The target was a CdiI immunity protein domain-containing protein from an unclassified Pseudactinotalea.

Target sequence: MDTAAAGDAAGQTEPPESGEGPLRAGLADLGWECEDQSFDAELLSDAFFCSMDEEFFLGAGNFLEAGAMQDYLDEVVIALHCESFPEDEVIHWGIKDSWLFDGHDGTVPVIAESLDQLGVEQFSTPC

Starting binder sequence: RSLRERFREYFRRLLEAAERMLERNPRAVKFSLPRLKHLSKYGFDDELKEEFEKIKRRFEEIMNQ

A model of the two together, with the target as the first chain:
Amino acid sequence: MDTAAAGDAAGQTEPPESGEGPLRAGLADLGWECEDQSFDAELLSDAFFCSMDEEFFLGAGNFLEAGAMQDYLDEVVIALHCESFPEDEVIHWGIKDSWLFDGHDGTVPVIAESLDQLGVEQFSTPC
Amino acid sequence: RSLRERFREYFRRLLEAAERMLERNPRAVKFSLPRLKHLSKYGFDDELKEEFEKIKRRFEEIMNQ
Repeated sequence: MDTAAAGDAAGQTEPPESGEGPLRAGLADLGWECEDQSFDAELLSDAFFCSMDEEFFLGAGNFLEAGAMQDYLDEVVIALHCESFPEDEVIHWGIKDSWLFDGHDGTVPVIAESLDQLGVEQFSTPC
Repeated sequence: RSLRERFREYFRRLLEAAERMLERNPRAVKFSLPRLKHLSKYGFDDELKEEFEKIKRRFEEIMNQ
């Protein structure tokens, strides 16, 4: 008899970056208060929402596939926002690896500086 | 000018846009539901929370095919 307590949960490996990734921890170190956000598990592995001083907000989600991230960027970050705010506003978002940051005002210095310190690449487009 | 008023207006406008998109682009509404749910937790206005719940129910009806 070779191995005793044989592995019954054969090879179920979870993706390594679930929950408390370095981006959320880094935001907390910078003074953000972050909490879990509900998400569609068919598209995302994780999501959180952060606030600072009840004045600034940002959201983040970790996409399972780049195509899903692009769809969300096109439909929610840009289309829904531009539908909501038809003024000539610039839409901002950030990307690092499979994480998409959106819903924030990228002209706010503390937001832009926080994302920059975490190595999040920042983008913008006019509506 | 108050932060609360600006946040409430942001939420209100997102809800109106989502309602307009329900039939046209239900995937966009689906993707936005978690954010809208999170925003509704701030409790600025019972009317806006009720509007969110109506949009959620209509979305579920559309997708319940």

All structures and binding outcomes described here were predicted by computation, and none came from an experiment.

The first design made two mutations in helix 1 of the starting binder, L14P and R20G. L14 had rested against target L80, while R20 had formed a salt bridge with target E83 and a hydrogen bond to its backbone. With both in place, predicted binding was weaker than for the starting binder, which remained the reference. The variant could not be placed reliably on the target. Proline and glycine both tend to destabilize a helix, and glycine also removed a charge pair, so either mutation could have been responsible.

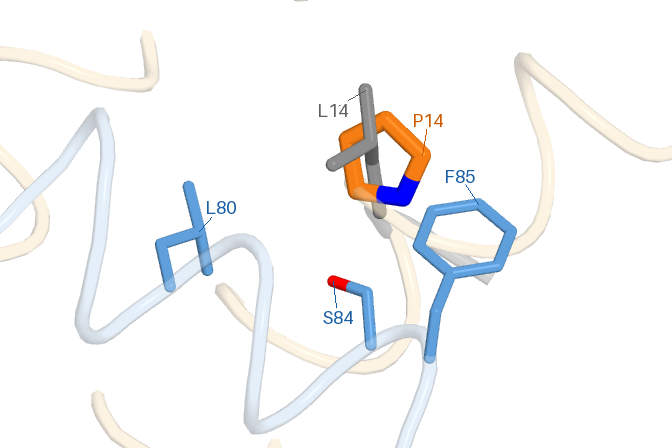
L14P laid onto the earlier design's pose, with the old side chain in gray, the new one in orange and target L80, S84 and F85 in blue. Here and below, any dashes link polar atoms that lie close in one sampled model; the description keeps to bonds found in a majority of the models.

Design 2 carried L3G, near the start of helix 1, where the leucine had lain against target E54 and E55. Edited this way, the binder was predicted to bind more strongly, and it became the reference. G3 only grazed target E55, but binder R6 gained a salt bridge with target D105, and binder R35 gained a hydrogen bond to target Q37 and contact with target F49. A greasy side chain is a poor partner for carboxylates, and removing it may have let the binder settle more favorably.

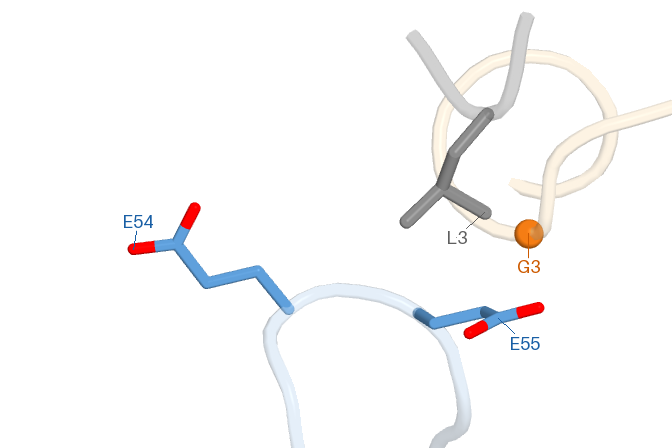
L3G beside target E54 and E55.

Design 3 combined S32N and P34L in helix 2, where S32 had touched target V76 and P34 had sat against target F39. Checked in silico, the pair looked like a large downgrade. No dependable bound structure emerged. Both replacements were bigger and may have crowded the interface, but their effects could not be separated here.

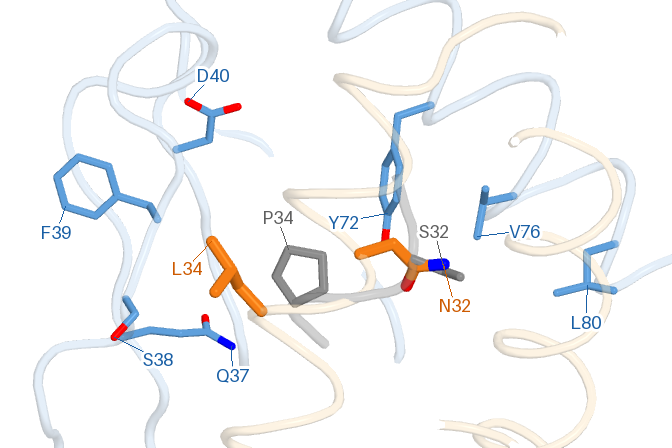
S32N and P34L, with target residues including F39, Y72, V76 and L80.

Design 4 made P34V alone, replacing the proline that met F39 in a target loop. With valine there, modelled binding was far weaker than for the reference, and the binder's position became uncertain. Proline's compact ring often fits well against an aromatic face, and it also shapes the backbone. Valine probably could not supply that geometry, despite being hydrophobic.

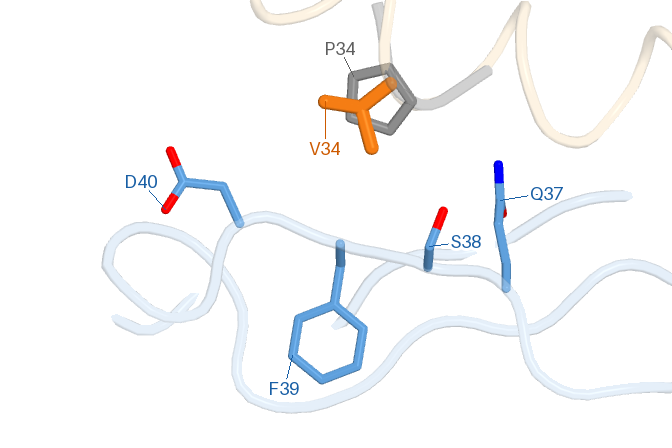
P34V next to target Q37, S38, F39 and D40.

Design 5 introduced R13Q in helix 1. The arginine had hydrogen-bonded to the backbone of target S84, leaned on target S84 and F85, and paired with target E87. The edited binder was expected to bind far less strongly. It had no reliable pose. Glutamine can form hydrogen bonds, but it is shorter and neutral, which suggested that arginine's reach and charge mattered here.

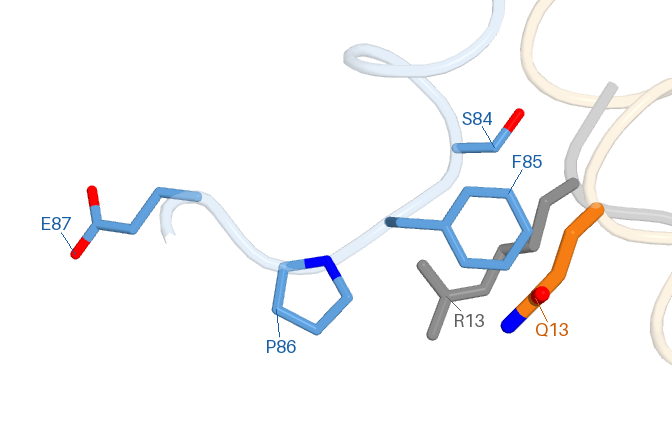
R13Q with target S84, F85, P86 and E87.

Design 6 paired M21Y in helix 1 with P34Y in helix 2. M21 had contacted target L80 and E83, and P34 had contacted target F39. In the computation, this came out as a large step down, with no trustworthy placement of the binder. Either bulky ring may have fitted poorly, and the P34V result suggested that losing the proline could have been enough.

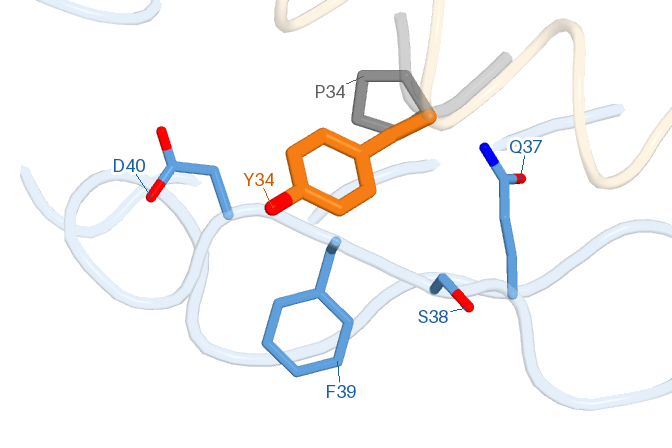
P34Y near target Q37, S38, F39 and D40.

Design 7 made R6Y in helix 1, where the reference's arginine lay against target D105 and formed a salt bridge with it. With R6Y in place, predicted binding was weaker. The tyrosine still touched target D105 but offered it no opposite charge, a likely reason for the decline. Elsewhere, binder A17 traded packing against target S84 for a backbone hydrogen bond, and binder N25 lost its hydrogen bond to target E75.

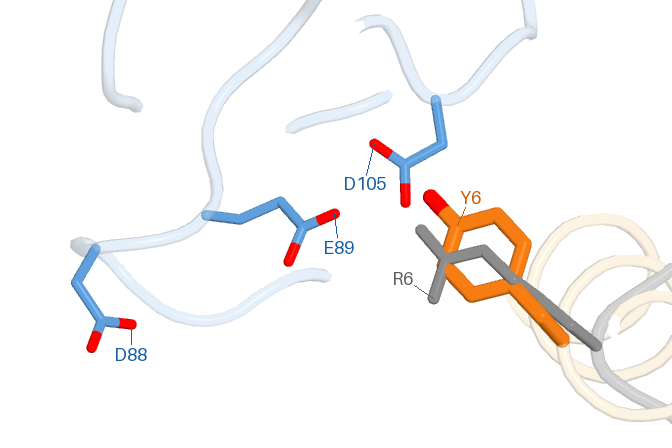
R6Y with target D88, E89 and D105.

Design 8 carried R24H at the end of helix 1, where the arginine had formed a salt bridge with target E83. This binder was predicted to bind less strongly than the reference. H24 made no lasting contact with the target, probably because histidine is shorter and mostly uncharged at neutral pH.

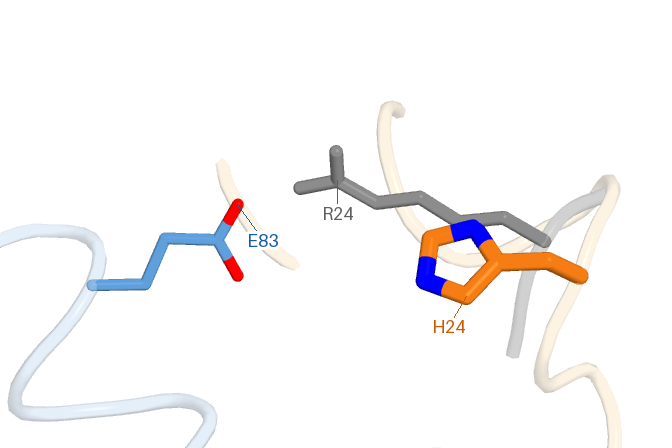
R24H and target E83.

Design 9 made R6Q, again replacing the binder's salt-bridge partner for target D105. Evaluated in silico, it looked like a downgrade. The glutamine only brushed target D105. As both an aromatic and a polar neutral residue had fallen short, positive charge seemed to be what this position contributed.

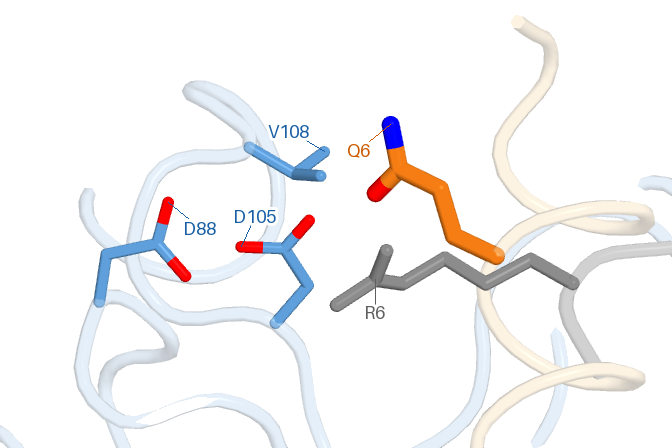
R6Q with target D88, D105 and V108.

Design 10 combined F7Y in helix 1 with P34L in helix 2. F7 had nestled against F49 and F57 on the target's strands, and P34 against target F39. With the two mutations, computed binding was far weaker, and no bound arrangement was convincing. The added hydroxyl may have been unwelcome among aromatic rings, but replacing P34 had been costly by itself, so F7Y could not be judged.

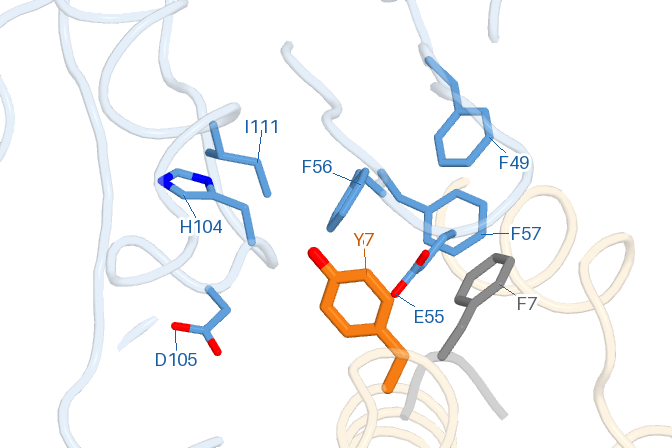
F7Y among target residues including F49, E55, F56 and F57.

Design 11 made M21K alone, at the helix 1 position that lay against target L80 and E83. The resulting binder was expected to bind far less strongly. It could not be positioned with confidence. Although target E83 was nearby, lysine probably brought a charge onto the nonpolar surface around target L80, which methionine suited better.

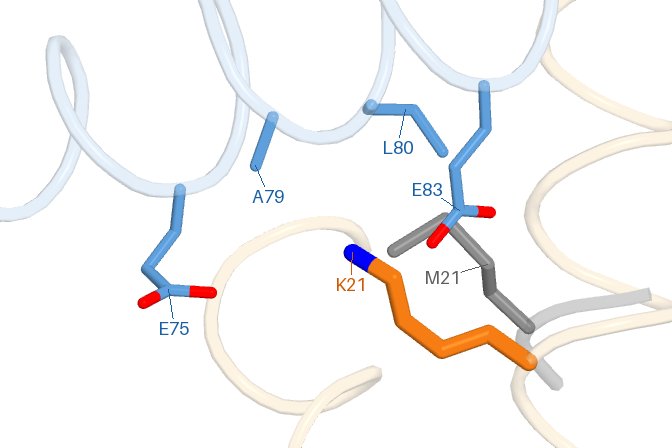
M21K with target E75, A79, L80 and E83.

Design 12 introduced R27H early in helix 2, where the arginine had paired with target D71. The prediction showed a large downgrade and left the pose unresolved. Histidine likely lacked the length and charge to keep that salt bridge.

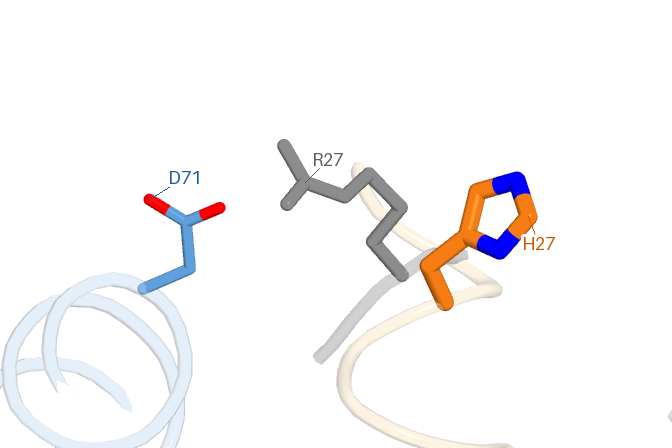
R27H and target D71.

Design 13 carried Y10G in helix 1. The tyrosine had contacted target F57, H81, F85 and G103. With glycine in its place, predicted binding was stronger, and Y10G joined L3G in the reference. G10 scarcely reached target F85, binder R6 lost its salt bridge with target D105, and binder R13 no longer packed against target S84. These losses did not explain the gain, though the large ring may have been an awkward fit.

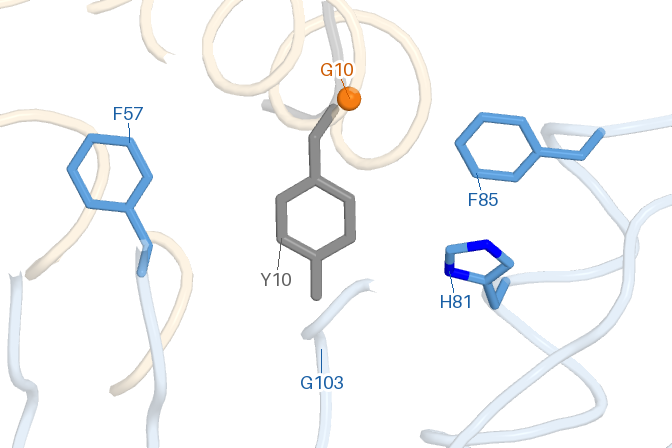
Y10G with target F57, H81, F85 and G103.

Design 14 combined A17G in helix 1 with Y42F in helix 2. A17 had touched target L80, E83 and S84, while Y42 had rested on target F49 and F57 and hydrogen-bonded to target S51. So edited, the binder was predicted to bind more strongly, and both mutations were carried forward. G17 kept only faint contact with its old neighbors, and F42 lay against target E35, F49 and F57. Binder M21 gained contact with target A79, while binder F31 lost contact with target V76. Phenylalanine may have suited the aromatic patch, or glycine may have let helix 1 shift, but neither mutation was tried alone.

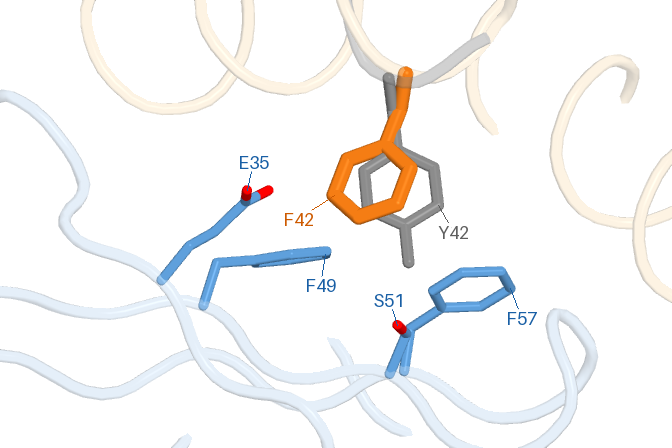
Y42F with target E35, F49, S51 and F57.

Design 15 made N25D in the loop between helices 1 and 2, where the asparagine had hydrogen-bonded to target E75. Checked computationally, it looked like an upgrade and became the reference. The hydrogen bond was gone, and D25 put a negative charge close to target E75. That would normally be repulsive, so the contacts did not account for the result.

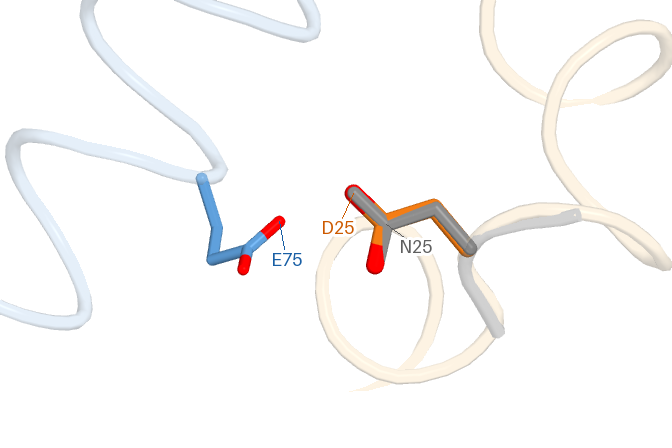
N25D beside target E75.

Design 16 carried E23D, at a helix 1 position with no persistent target contact. With E23D in place, predicted binding was about the same as for the reference, and the mutation was not kept. D23 also stayed clear of the target, so shortening the side chain while preserving its charge probably changed little.

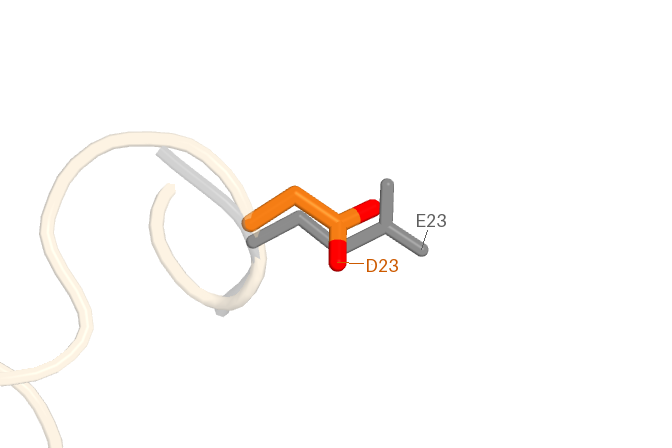
E23D, with no target residue close enough to be drawn.

Design 17 introduced R35M in helix 2. The arginine had lain against target Q37 and F49, hydrogen-bonded to the former, and formed a salt bridge with target D102. This binder was expected to bind far less strongly, and its place on the target was uncertain. Methionine preserved a long, flexible side chain, so the missing charge and hydrogen-bond donors were the likely cause.

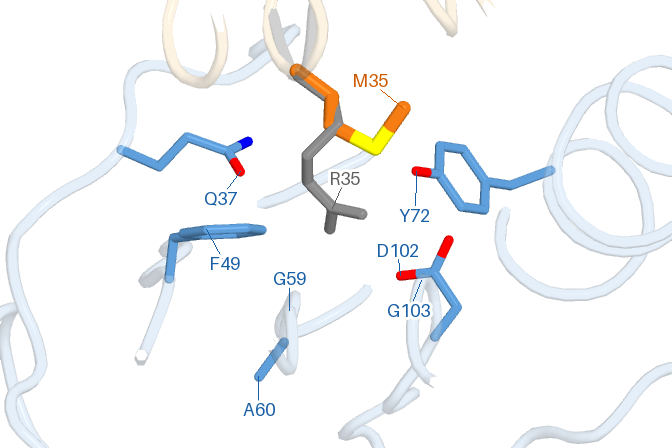
R35M laid onto the earlier design's pose, with target residues including Q37, F49, Y72 and D102.

Design 18 paired L14H in helix 1 with R35H in helix 2. L14 had touched target L80 and F85, and R35 had engaged target Q37, F49 and D102. In silico, the pair looked like a large downgrade. H14 kept the leucine's partners, but H35 only skimmed target Y72 and D102. Binder K30 lost a salt bridge with target D40, and binder F31 and P34 came away from target Y72 and F39, respectively. The losses along helix 2 pointed toward R35H, consistent with R35M, although a polar residue at binder position 14 may also have contributed.

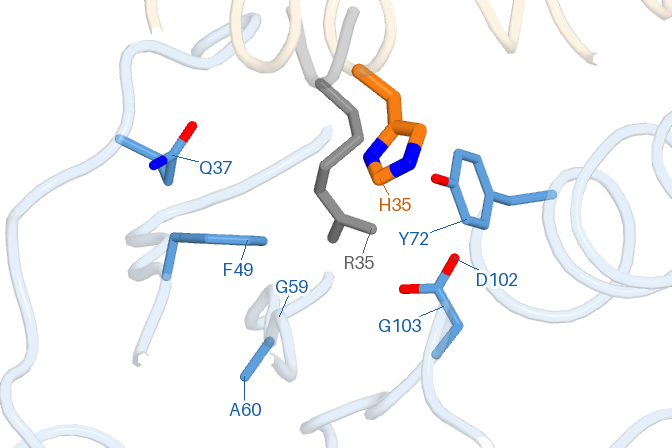
R35H with target residues including Q37, F49, Y72 and D102.

The best overall was design 15, which carried L3G, Y10G, A17G, N25D and Y42F. It had a confidently modelled interface and was predicted to bind far more strongly than the starting binder.

Final binder sequence: RSGRERFREGFRRLLEGAERMLERDPRAVKFSLPRLKHLSKFGFDDELKEEFEKIKRRFEEIMNQ

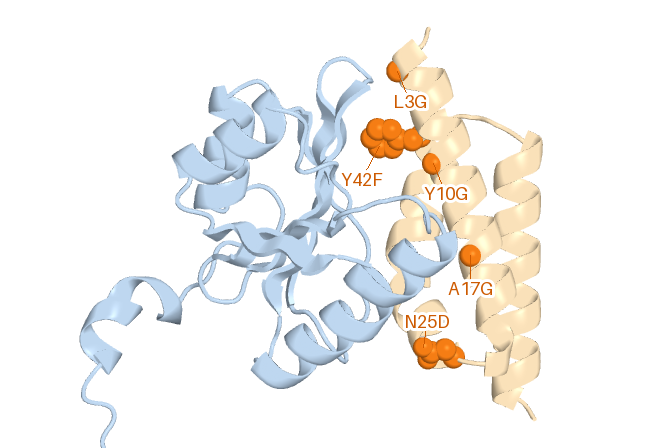
The whole final complex, with the target in pale blue, the binder in pale orange and the side chains that differ from the start as orange spheres.

The predictions favored a binder that met this target's acidic residues with long, positive side chains. Binder R13, R27 and R35, paired with target E87, D71 and D102 respectively, were the costliest arginines to replace singly. Binder R24, facing target E83, also mattered, as did binder R6, which paired with target D105 when tested and with target E55 in the final design. Binder R20 also engaged target E83 but was never changed alone.

The nonpolar surfaces favored close-fitting, uncharged partners, most clearly binder P34 against target F39 and binder M21 against target A79 and L80. The final model also placed binder L14 on target L80 and F85, binder F31 on target L43 and Y72, and binder F7, L39 and F42 over the patch formed by target F49 and F57, though their separate contributions were not established. Glycine was preferred to the original larger residues at binder positions 3 and 10, and aspartate to asparagine at 25, for reasons the contacts did not fully reveal. The predictions argued against shortening or neutralizing the salt-bridging arginines, putting lysine at binder position 21, or replacing binder P34.